# Beside Glu71: How a Nanobody Meets a Fibronectin Type III Domain

## The site on the target

Q: What stands out on this surface?

A: Glu71 does. It is a negatively charged strand residue with greasy Leu73 close by and a row of threonines, Thr89, Thr90 and Thr91, on the neighboring part of the site. A loop running from Thr43 through Asp44 and Gly45 to Val46 completes the patch. The target is a fibronectin type III domain-containing protein from Pseudarthrobacter sp. NBSH8, and the binder is a nanobody. Every structure here is modeled, and every verdict on binding is a prediction drawn from the score of a modeled interface, not a measurement.

Target sequence: MRVCQGPRGAVVKVQGKSLLASWTAPASDGGFPVTDYLIGTSTDGVNWRTFGDGVSTAPNTKITGLLGKTEYLVRIAAVSEPGTGAWLTTTATTK

Starting nanobody sequence: QVQLVESGGGLVQPGRSLRLSCAASGYSIKNYAMAWYRQAPGKQRELVASILPSGVGGYADSVKGRFTISRDNGKNTVYLQMNSLKPEDTAVYYCNVIDEDYWGQGTQVTVSS

Predicted structure:
């Protein structure tokens, strides 16, 4: 059983204290369809919060509940039946 | 061609210090979060420390207070200052852009009496 490869091509647009993230689905799902994406944020690269946007296969989300004027790492992984795939990580700074 | 070259490892006694360097070539690191990882024999590679583009650092609990990550974007280099070294810090140390899955040779750190 193989997990998905990481999502690709993440773009994060800053919208005040919110971040609009979009990405491209993984190149390979490992033989099982993507059923969800997990979104995480961090201000230190070590401690991560999972952003709860519900179960969705949409390759985008609006990340809310963030501090203003704060540098964030944003990471995205695809989920399929075998589990969570590789993370794609990018950075953005809220206003 | 992107390359990350780790250096500065060695054999030291417990309680001593080492400073690791990670020189990047083929791209600029200034907009990337960078990290140090380590892998001891028979164990999984683990995150040790990370540093955001702004210079904000984060640390695994096992090294907090002893290790300091820093970056010099002008030299395209990331550093790891390791103080108060313990035998359990013995590992090959690797640097990378956070969550990327390519790896150099690493630099061996051995802490032994």
């Amino acid at each position: 059983m193989r997990v998905c490869q990481g999502p690709r091509g993440a773009v994060v647009k800053v919208q005040g204290k919110s971040l609009l993230a979009s990405w491209t689905a993984p190149a390979s799902d490992g033989g099982f369809p993507v059923t969800d994406y997990l979104i995480g944020t961090s201000t230190d690269g070590v401690n991560w919060r999972t952003f709860g946007d519900g179960v969705s296969t949409a390759p985008n989300t609006k990340i809310t509940g963030l501090l203003g004027k704060t540098e964030y790492l944003v990471r995205i992984a695809a989920v399929s039946e075998p589990g969570t795939g590789a993370w794609l990580t990018t950075t953005a700074t809220t206003k | 061609q992107v390359q990350l070259v780790e250096s500065g490892g060695g054999l030291v006694q417990p309680g001593r210090s080492l400073r690791l360097s990670c020189a990047a070539s083929g791209y600029s690191i200034k907009n990337y979060a960078m990290a140090w990882y380590r892998q001891a024999p028979g164990k999984q590679r683990e995150l040790v420390a990370s540093i955001l583009p702004s210079g904000v650092g984060g640390y695994a609990d096992s090294v907090k207070g002893r290790f300091t990550i820093s970056r010099d974007n002008g030299k395209n280099t990331v550093y790891l200052q390791m103080n108060s070294l313990k035998p359990e810090d013995t590992a090959v140390y690797y640097c990378n852009v956070i969550d990327e899955d390519y790896w150099g040779q690493g630099t061996q750190v051995t802490v032994s009496s």

Residues are numbered sequentially along each chain, so nanobody positions can differ from standard antibody schemes. In the starting model, the nanobody's CDR2 lies over the loop and Glu71, its CDR3 meets the threonines, and Ala33 of CDR1 rests against Leu73. Each step below changes the parent sequence, meaning the best design so far.

## CDR2 and CDR3 around Gly45

Q: What happens when S50A removes a hydroxyl from CDR2?

A: Ser50 of the nanobody sits against the target's Gly45, and its side chain hydrogen-bonds to the backbone of Asp44. The mutation is predicted to bind better, so Ala50 joins the parent sequence. Ala50 keeps the Gly45 contact but gives up the hydrogen bond, and nearby Pro53 loses its contact with Thr91. The contacts alone don't explain the gain; possibly a small nonpolar side chain is simply easier to bury here than a polar one.

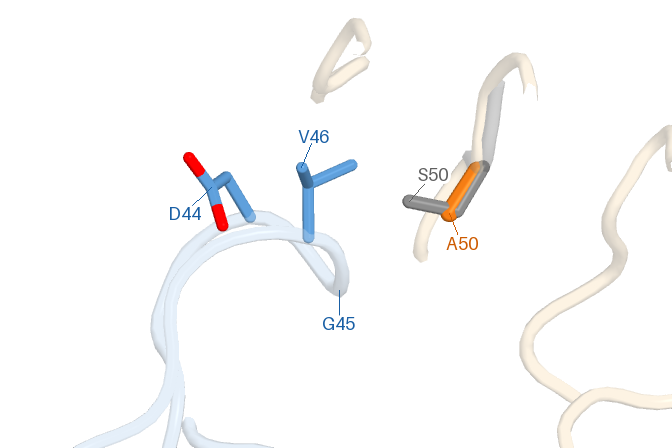
Close-up of S50A, with the old side chain in gray, the new one in orange and target residues Asp44, Gly45 and Val46 in blue. These views use one predicted model apiece and draw its polar contacts as dashes; the discussion ignores those that don't recur across predictions.

Q: How does CDR3 respond to I98S?

A: Ile98 packs against the target's Gly45 and Thr89. Its replacement is far inferior by the score, and the parent sequence stays as it is. Ser98 still meets Thr89 but no longer Gly45, while neighboring Asp99 loses both its contact with Trp87 and its hydrogen bond to Thr89. A likely reason is that serine is too small and too polar to replace isoleucine's greasy bulk.

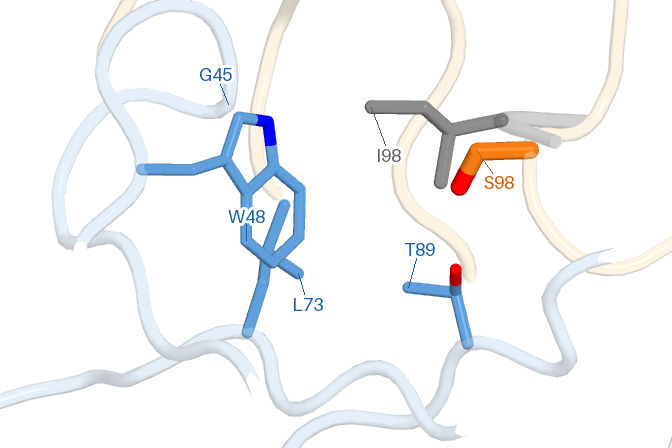
Close-up of I98S, with target residues Gly45, Trp48, Leu73 and Thr89.

## The far end of CDR2

Q: Can Gly58 take a small polar side chain, as in G58S?

A: Gly58 lies close to the target loop, making only slight contact with Asp44 and Val46. The mutation is predicted to weaken binding greatly, and it is not kept. The model finds no dependable placement for Ser58, so there are no new contacts to read. One inference is that even a small side chain takes up room that glycine leaves free.

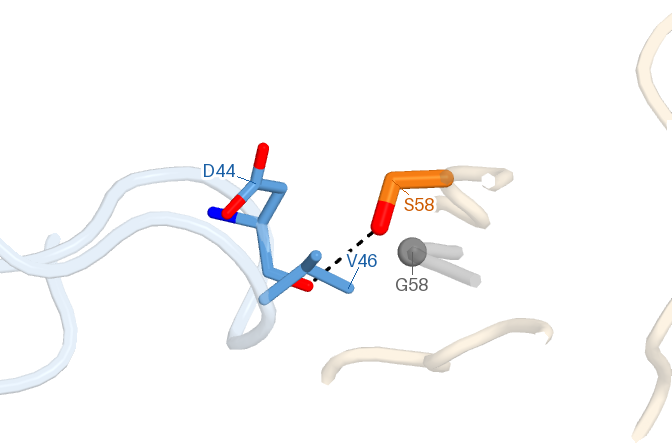
Close-up of G58S, with target residues Asp44 and Val46.

Q: What does Y59V do right next door?

A: Tyr59 only grazes the target's Val46. Trading it for valine leaves predicted binding about the same, so the parent sequence keeps Tyr59. Val59 grazes Val46 in its turn. With so little contact at stake, the aromatic ring probably contributes little here.

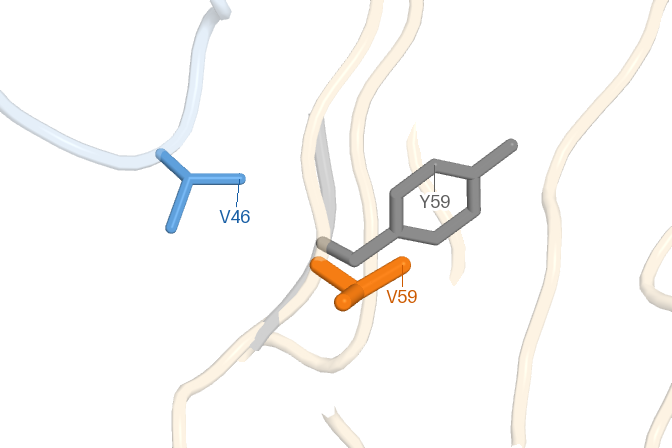
Close-up of Y59V, with target residue Val46.

## Both loops at once

Q: What if A50W and D99F put large aromatic rings into CDR2 and CDR3 together?

A: In the parent sequence, Ala50 rests on the target's Gly45, while Asp99 packs against Trp87 and Thr89 and hydrogen-bonds to Thr89. The pair is predicted to impair binding severely, and neither mutation is carried forward. No trustworthy pose emerges for either ring. Size is a plausible culprit, but this step cannot say which mutation does the harm.

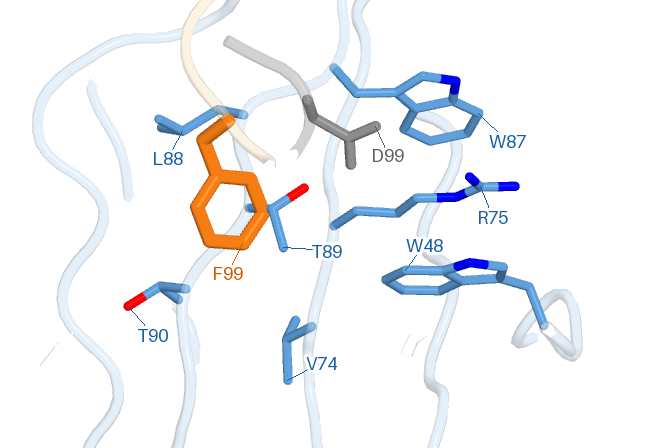
Close-up of D99F laid onto the earlier design's pose, with target residues Trp48, Val74, Arg75, Trp87, Leu88, Thr89 and Thr90.

Q: Does a greasy side chain suit position 58, as in G58I?

A: Gly58 still makes its light contact with the target's Asp44 and Val46. By the score, the isoleucine version is inferior by a wide margin, and glycine stays. The new side chain has no reliable position in the model. Bulk is again the likely problem, since isoleucine is much larger than glycine.

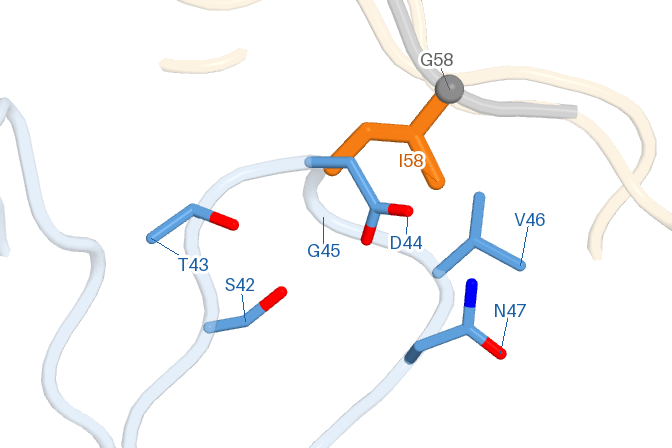
Close-up of G58I laid onto the earlier design's pose, with target residues Ser42, Thr43, Asp44, Gly45, Val46 and Asn47.

## CDR1 at position 28

Q: What does S28T change in CDR1?

A: Ser28 has no steady contact with the target. Predicted binding is essentially unchanged, and the parent sequence keeps its serine. Thr28 makes no steady contact either, which fits the flat result: the two residues are similar, and neither takes a clear part in the interface.

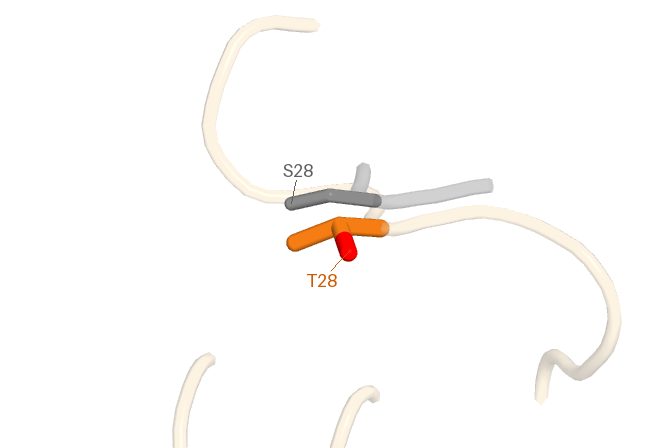
Close-up of S28T, where no target residue is close enough to be drawn.

## CDR2 over the Asp44 loop and Glu71

Q: What happens with A50Y and Y59F together?

A: Ala50 packs on the target's Gly45, and Tyr59 lightly touches Val46. The double mutant is predicted to bind much worse and is set aside. Neither new residue can be placed with confidence. Tyrosine's size at position 50 may be the trouble, though the two mutations are not separated here.

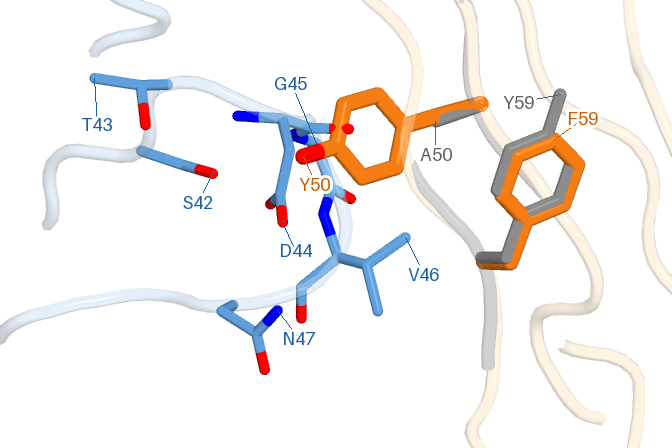
Close-up of A50Y and Y59F laid onto the earlier design's pose, with target residues Ser42, Thr43, Asp44, Gly45, Val46 and Asn47.

Q: Could a positive charge at position 58, from G58R, make use of the target's Asp44?

A: Gly58 sits lightly against Asp44 and Val46, so opposite charges would be near each other. Yet the mutation is predicted to weaken binding by a large margin, and Gly58 remains. The model offers no credible pose for Arg58. Any attraction to Asp44 apparently fails to make up for the long side chain's bulk.

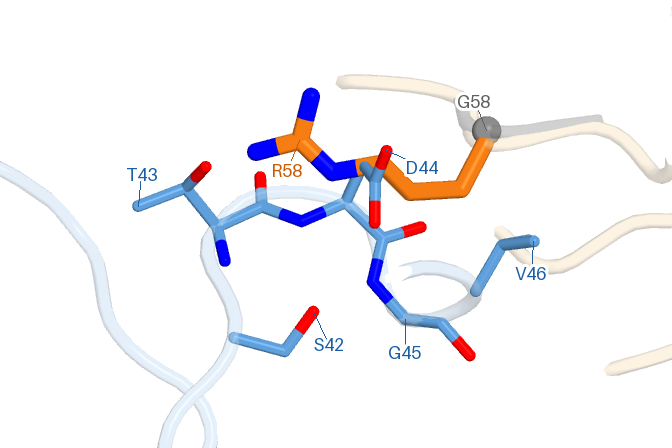
Close-up of G58R laid onto the earlier design's pose, with target residues Ser42, Thr43, Asp44, Gly45 and Val46.

Q: What do G58A and I98M do as a pair?

A: Gly58 brushes the target's Asp44 and Val46, while Ile98 packs against Gly45 and Thr89. Together the mutations are far inferior by the score, and both are dropped. Neither alanine nor methionine gets a dependable placement. The added methyl group at 58 may be enough to interfere, but the change at 98 could be equally to blame.

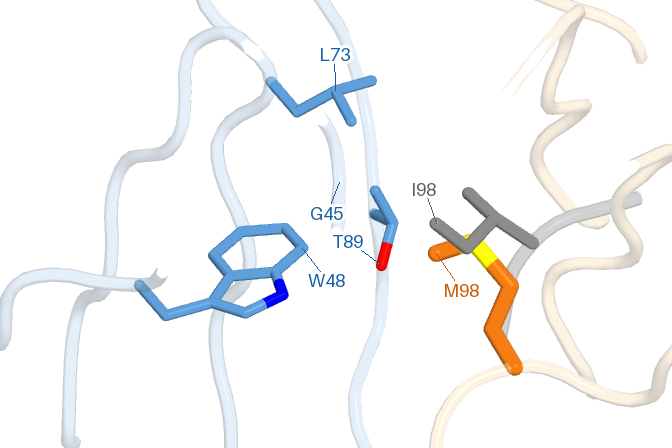
Close-up of I98M, with target residues Gly45, Trp48, Leu73 and Thr89.

Q: How does CDR2 fare with A50S and L52D?

A: Ala50 rests on the target's Gly45, and Leu52 packs among Thr43, Asp44, Glu71 and Leu73. This pair is predicted to impair binding drastically, and the parent sequence is kept. Neither residue has a confident position. The starting design already carries Ser50 beside Leu52 and is modeled without such a collapse, so L52D probably does most of the damage: it swaps a greasy side chain for a negative one near Asp44 and Glu71, which are also negative.

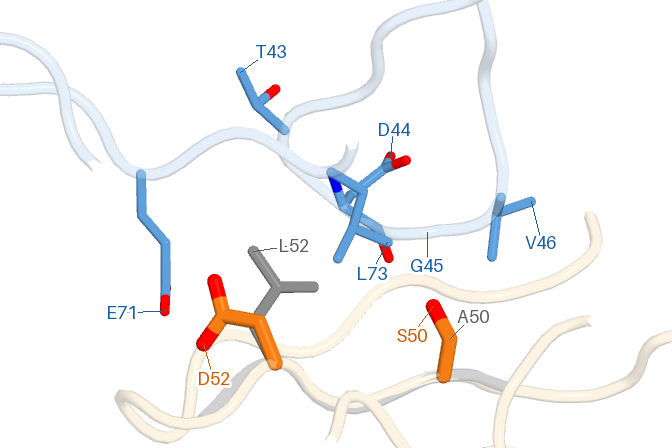
Close-up of L52D and A50S laid onto the earlier design's pose, with target residues Thr43, Asp44, Gly45, Val46, Glu71 and Leu73.

Q: What does S54D do opposite Glu71?

A: Ser54 hydrogen-bonds to the target's Glu71 through both its backbone and its side chain. The aspartate version is predicted to bind far worse and is not adopted. Asp54 cannot be placed reliably. Repulsion is the likely reason, as the mutation sets a negative charge facing Glu71's own.

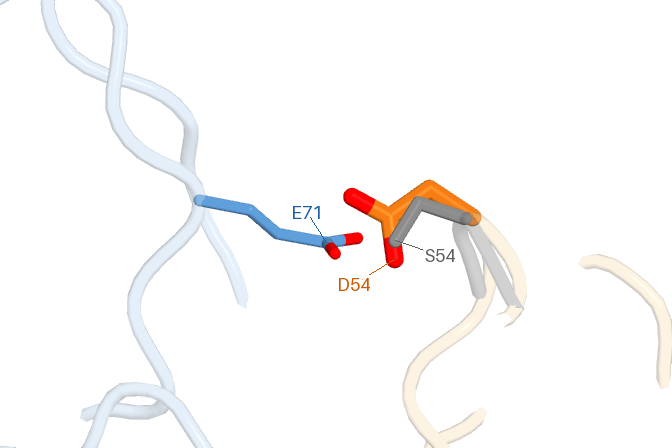
Close-up of S54D laid onto the earlier design's pose, with target residue Glu71.

## CDR3 against the strand threonines

Q: What follows from Y59V combined with D99E?

A: Tyr59 grazes the target's Val46; Asp99 packs on Trp87 and Thr89 and hydrogen-bonds to Thr89. The pair is predicted to strengthen binding, and both Val59 and Glu99 enter the parent sequence. Val59 touches Val46 as lightly as before. Glu99 now packs on Thr89 and Thr90 and hydrogen-bonds to Thr91, at the cost of the Trp87 contact and of Ile98's contact with Gly45. Since Y59V alone makes no real difference, the gain probably comes from D99E, whose longer side chain keeps the charge and can reach farther along the threonines.

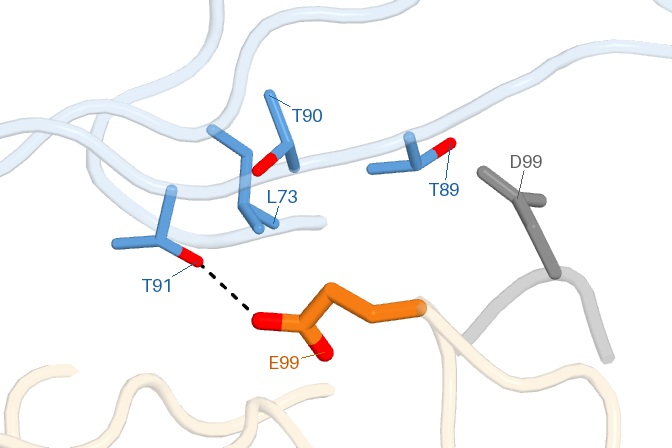
Close-up of D99E, with the old binder laid onto the new pose and target residues Leu73, Thr89, Thr90 and Thr91.

## The core of CDR2

Q: Is one greasy side chain as good as another at position 52, as L52I asks?

A: Leu52 packs on the target's Thr43, Asp44, Glu71 and Leu73. Isoleucine is predicted to weaken binding strongly, and leucine stays. Ile52 touches the same four residues, and Val56 even gains a contact with Asp44, but Glu99 loses its hydrogen bond to Thr91. That loss may contribute, though the contacts don't account for so large a drop.

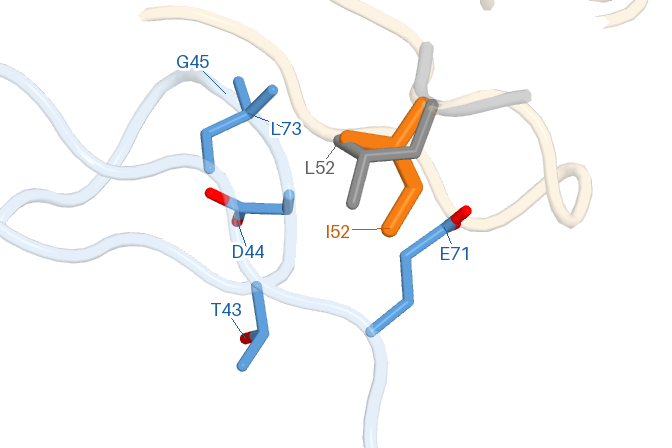
Close-up of L52I, with target residues Thr43, Asp44, Gly45, Glu71 and Leu73.

Q: What does I51V do beside it?

A: Ile51 makes only faint contact with the target's Asp44. The shorter side chain scores about level with the parent sequence, which keeps Ile51. Val51 has no steady contact with the target, so there was little to lose.

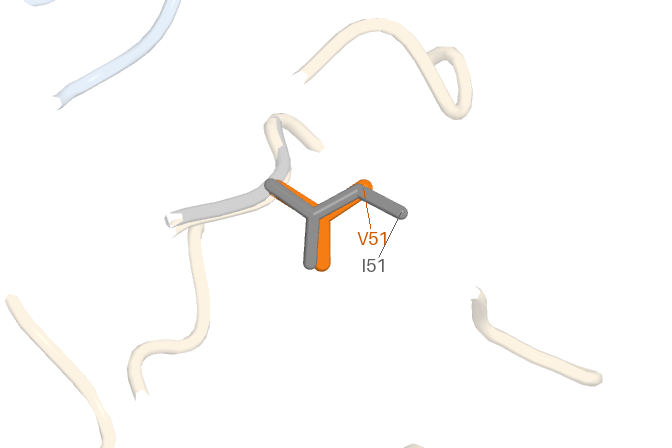
Close-up of I51V, where no target residue is close enough to be drawn.

Q: And G57V, next to Gly58?

A: Gly57 lightly touches the target's Asp44. The mutation is predicted to impair binding severely and is rejected. Val57 shows the same light touch, so the contacts leave the drop unexplained; valine's extra bulk in this glycine stretch is one possible cause.

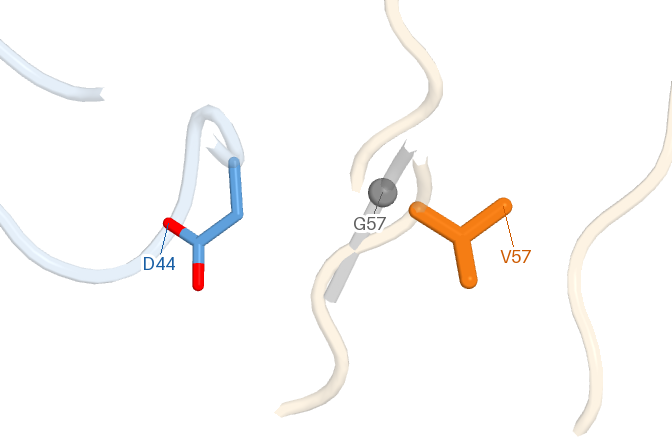
Close-up of G57V, with target residue Asp44.

## The best design

Q: Which sequence comes out on top?

A: It is the parent sequence carrying S50A, Y59V and D99E. It is predicted to bind far better than the starting design, with moderate confidence in the modeled interface.

Best nanobody sequence: QVQLVESGGGLVQPGRSLRLSCAASGYSIKNYAMAWYRQAPGKQRELVAAILPSGVGGVADSVKGRFTISRDNGKNTVYLQMNSLKPEDTAVYYCNVIEEDYWGQGTQVTVSS

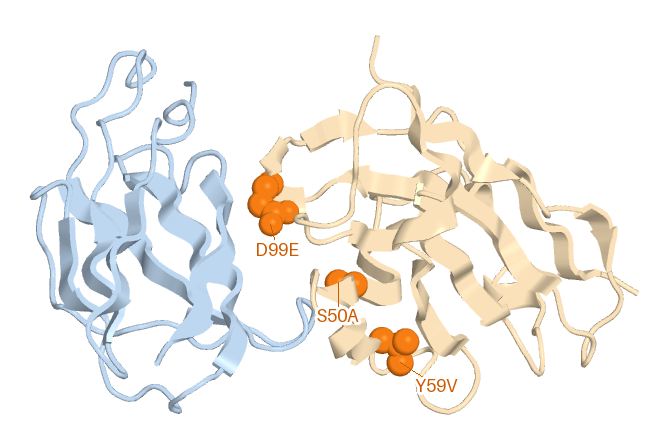
The whole final complex, with the target in pale blue, the binder in pale orange and the side chains that differ from the start as orange spheres.

## What this target wants from a binder

Q: What should a designer take away?

A: The predictions favor a greasy, well-fitted center. Leu52 covers Leu73, Glu71 and the Asp44 loop, and even isoleucine is a poor substitute. Ile98 packs on Thr89, where serine costs a great deal; methionine fails only in a pair, so its own effect is open.

Against Gly45, position 50 favors something small. Alanine is modeled as better than serine, while tryptophan and tyrosine fail, though only alongside other mutations. Position 58 favors glycine, whose backbone hydrogen-bonds with that of Asp44 in the final model: serine, isoleucine and arginine each fail alone. Position 57 also does badly with valine.

Near Glu71, the predictions favor serine at 54, an uncharged hydrogen-bonding partner, and speak against aspartate there. A negative charge at 52 is probably harmful too. Negative charge is not bad everywhere, though: at 99, glutamate suits the threonines and appears better than aspartate. Positions 28, 51 and 59 tolerate the conservative or smaller replacements tried alone, so they offer freedom but little predicted gain.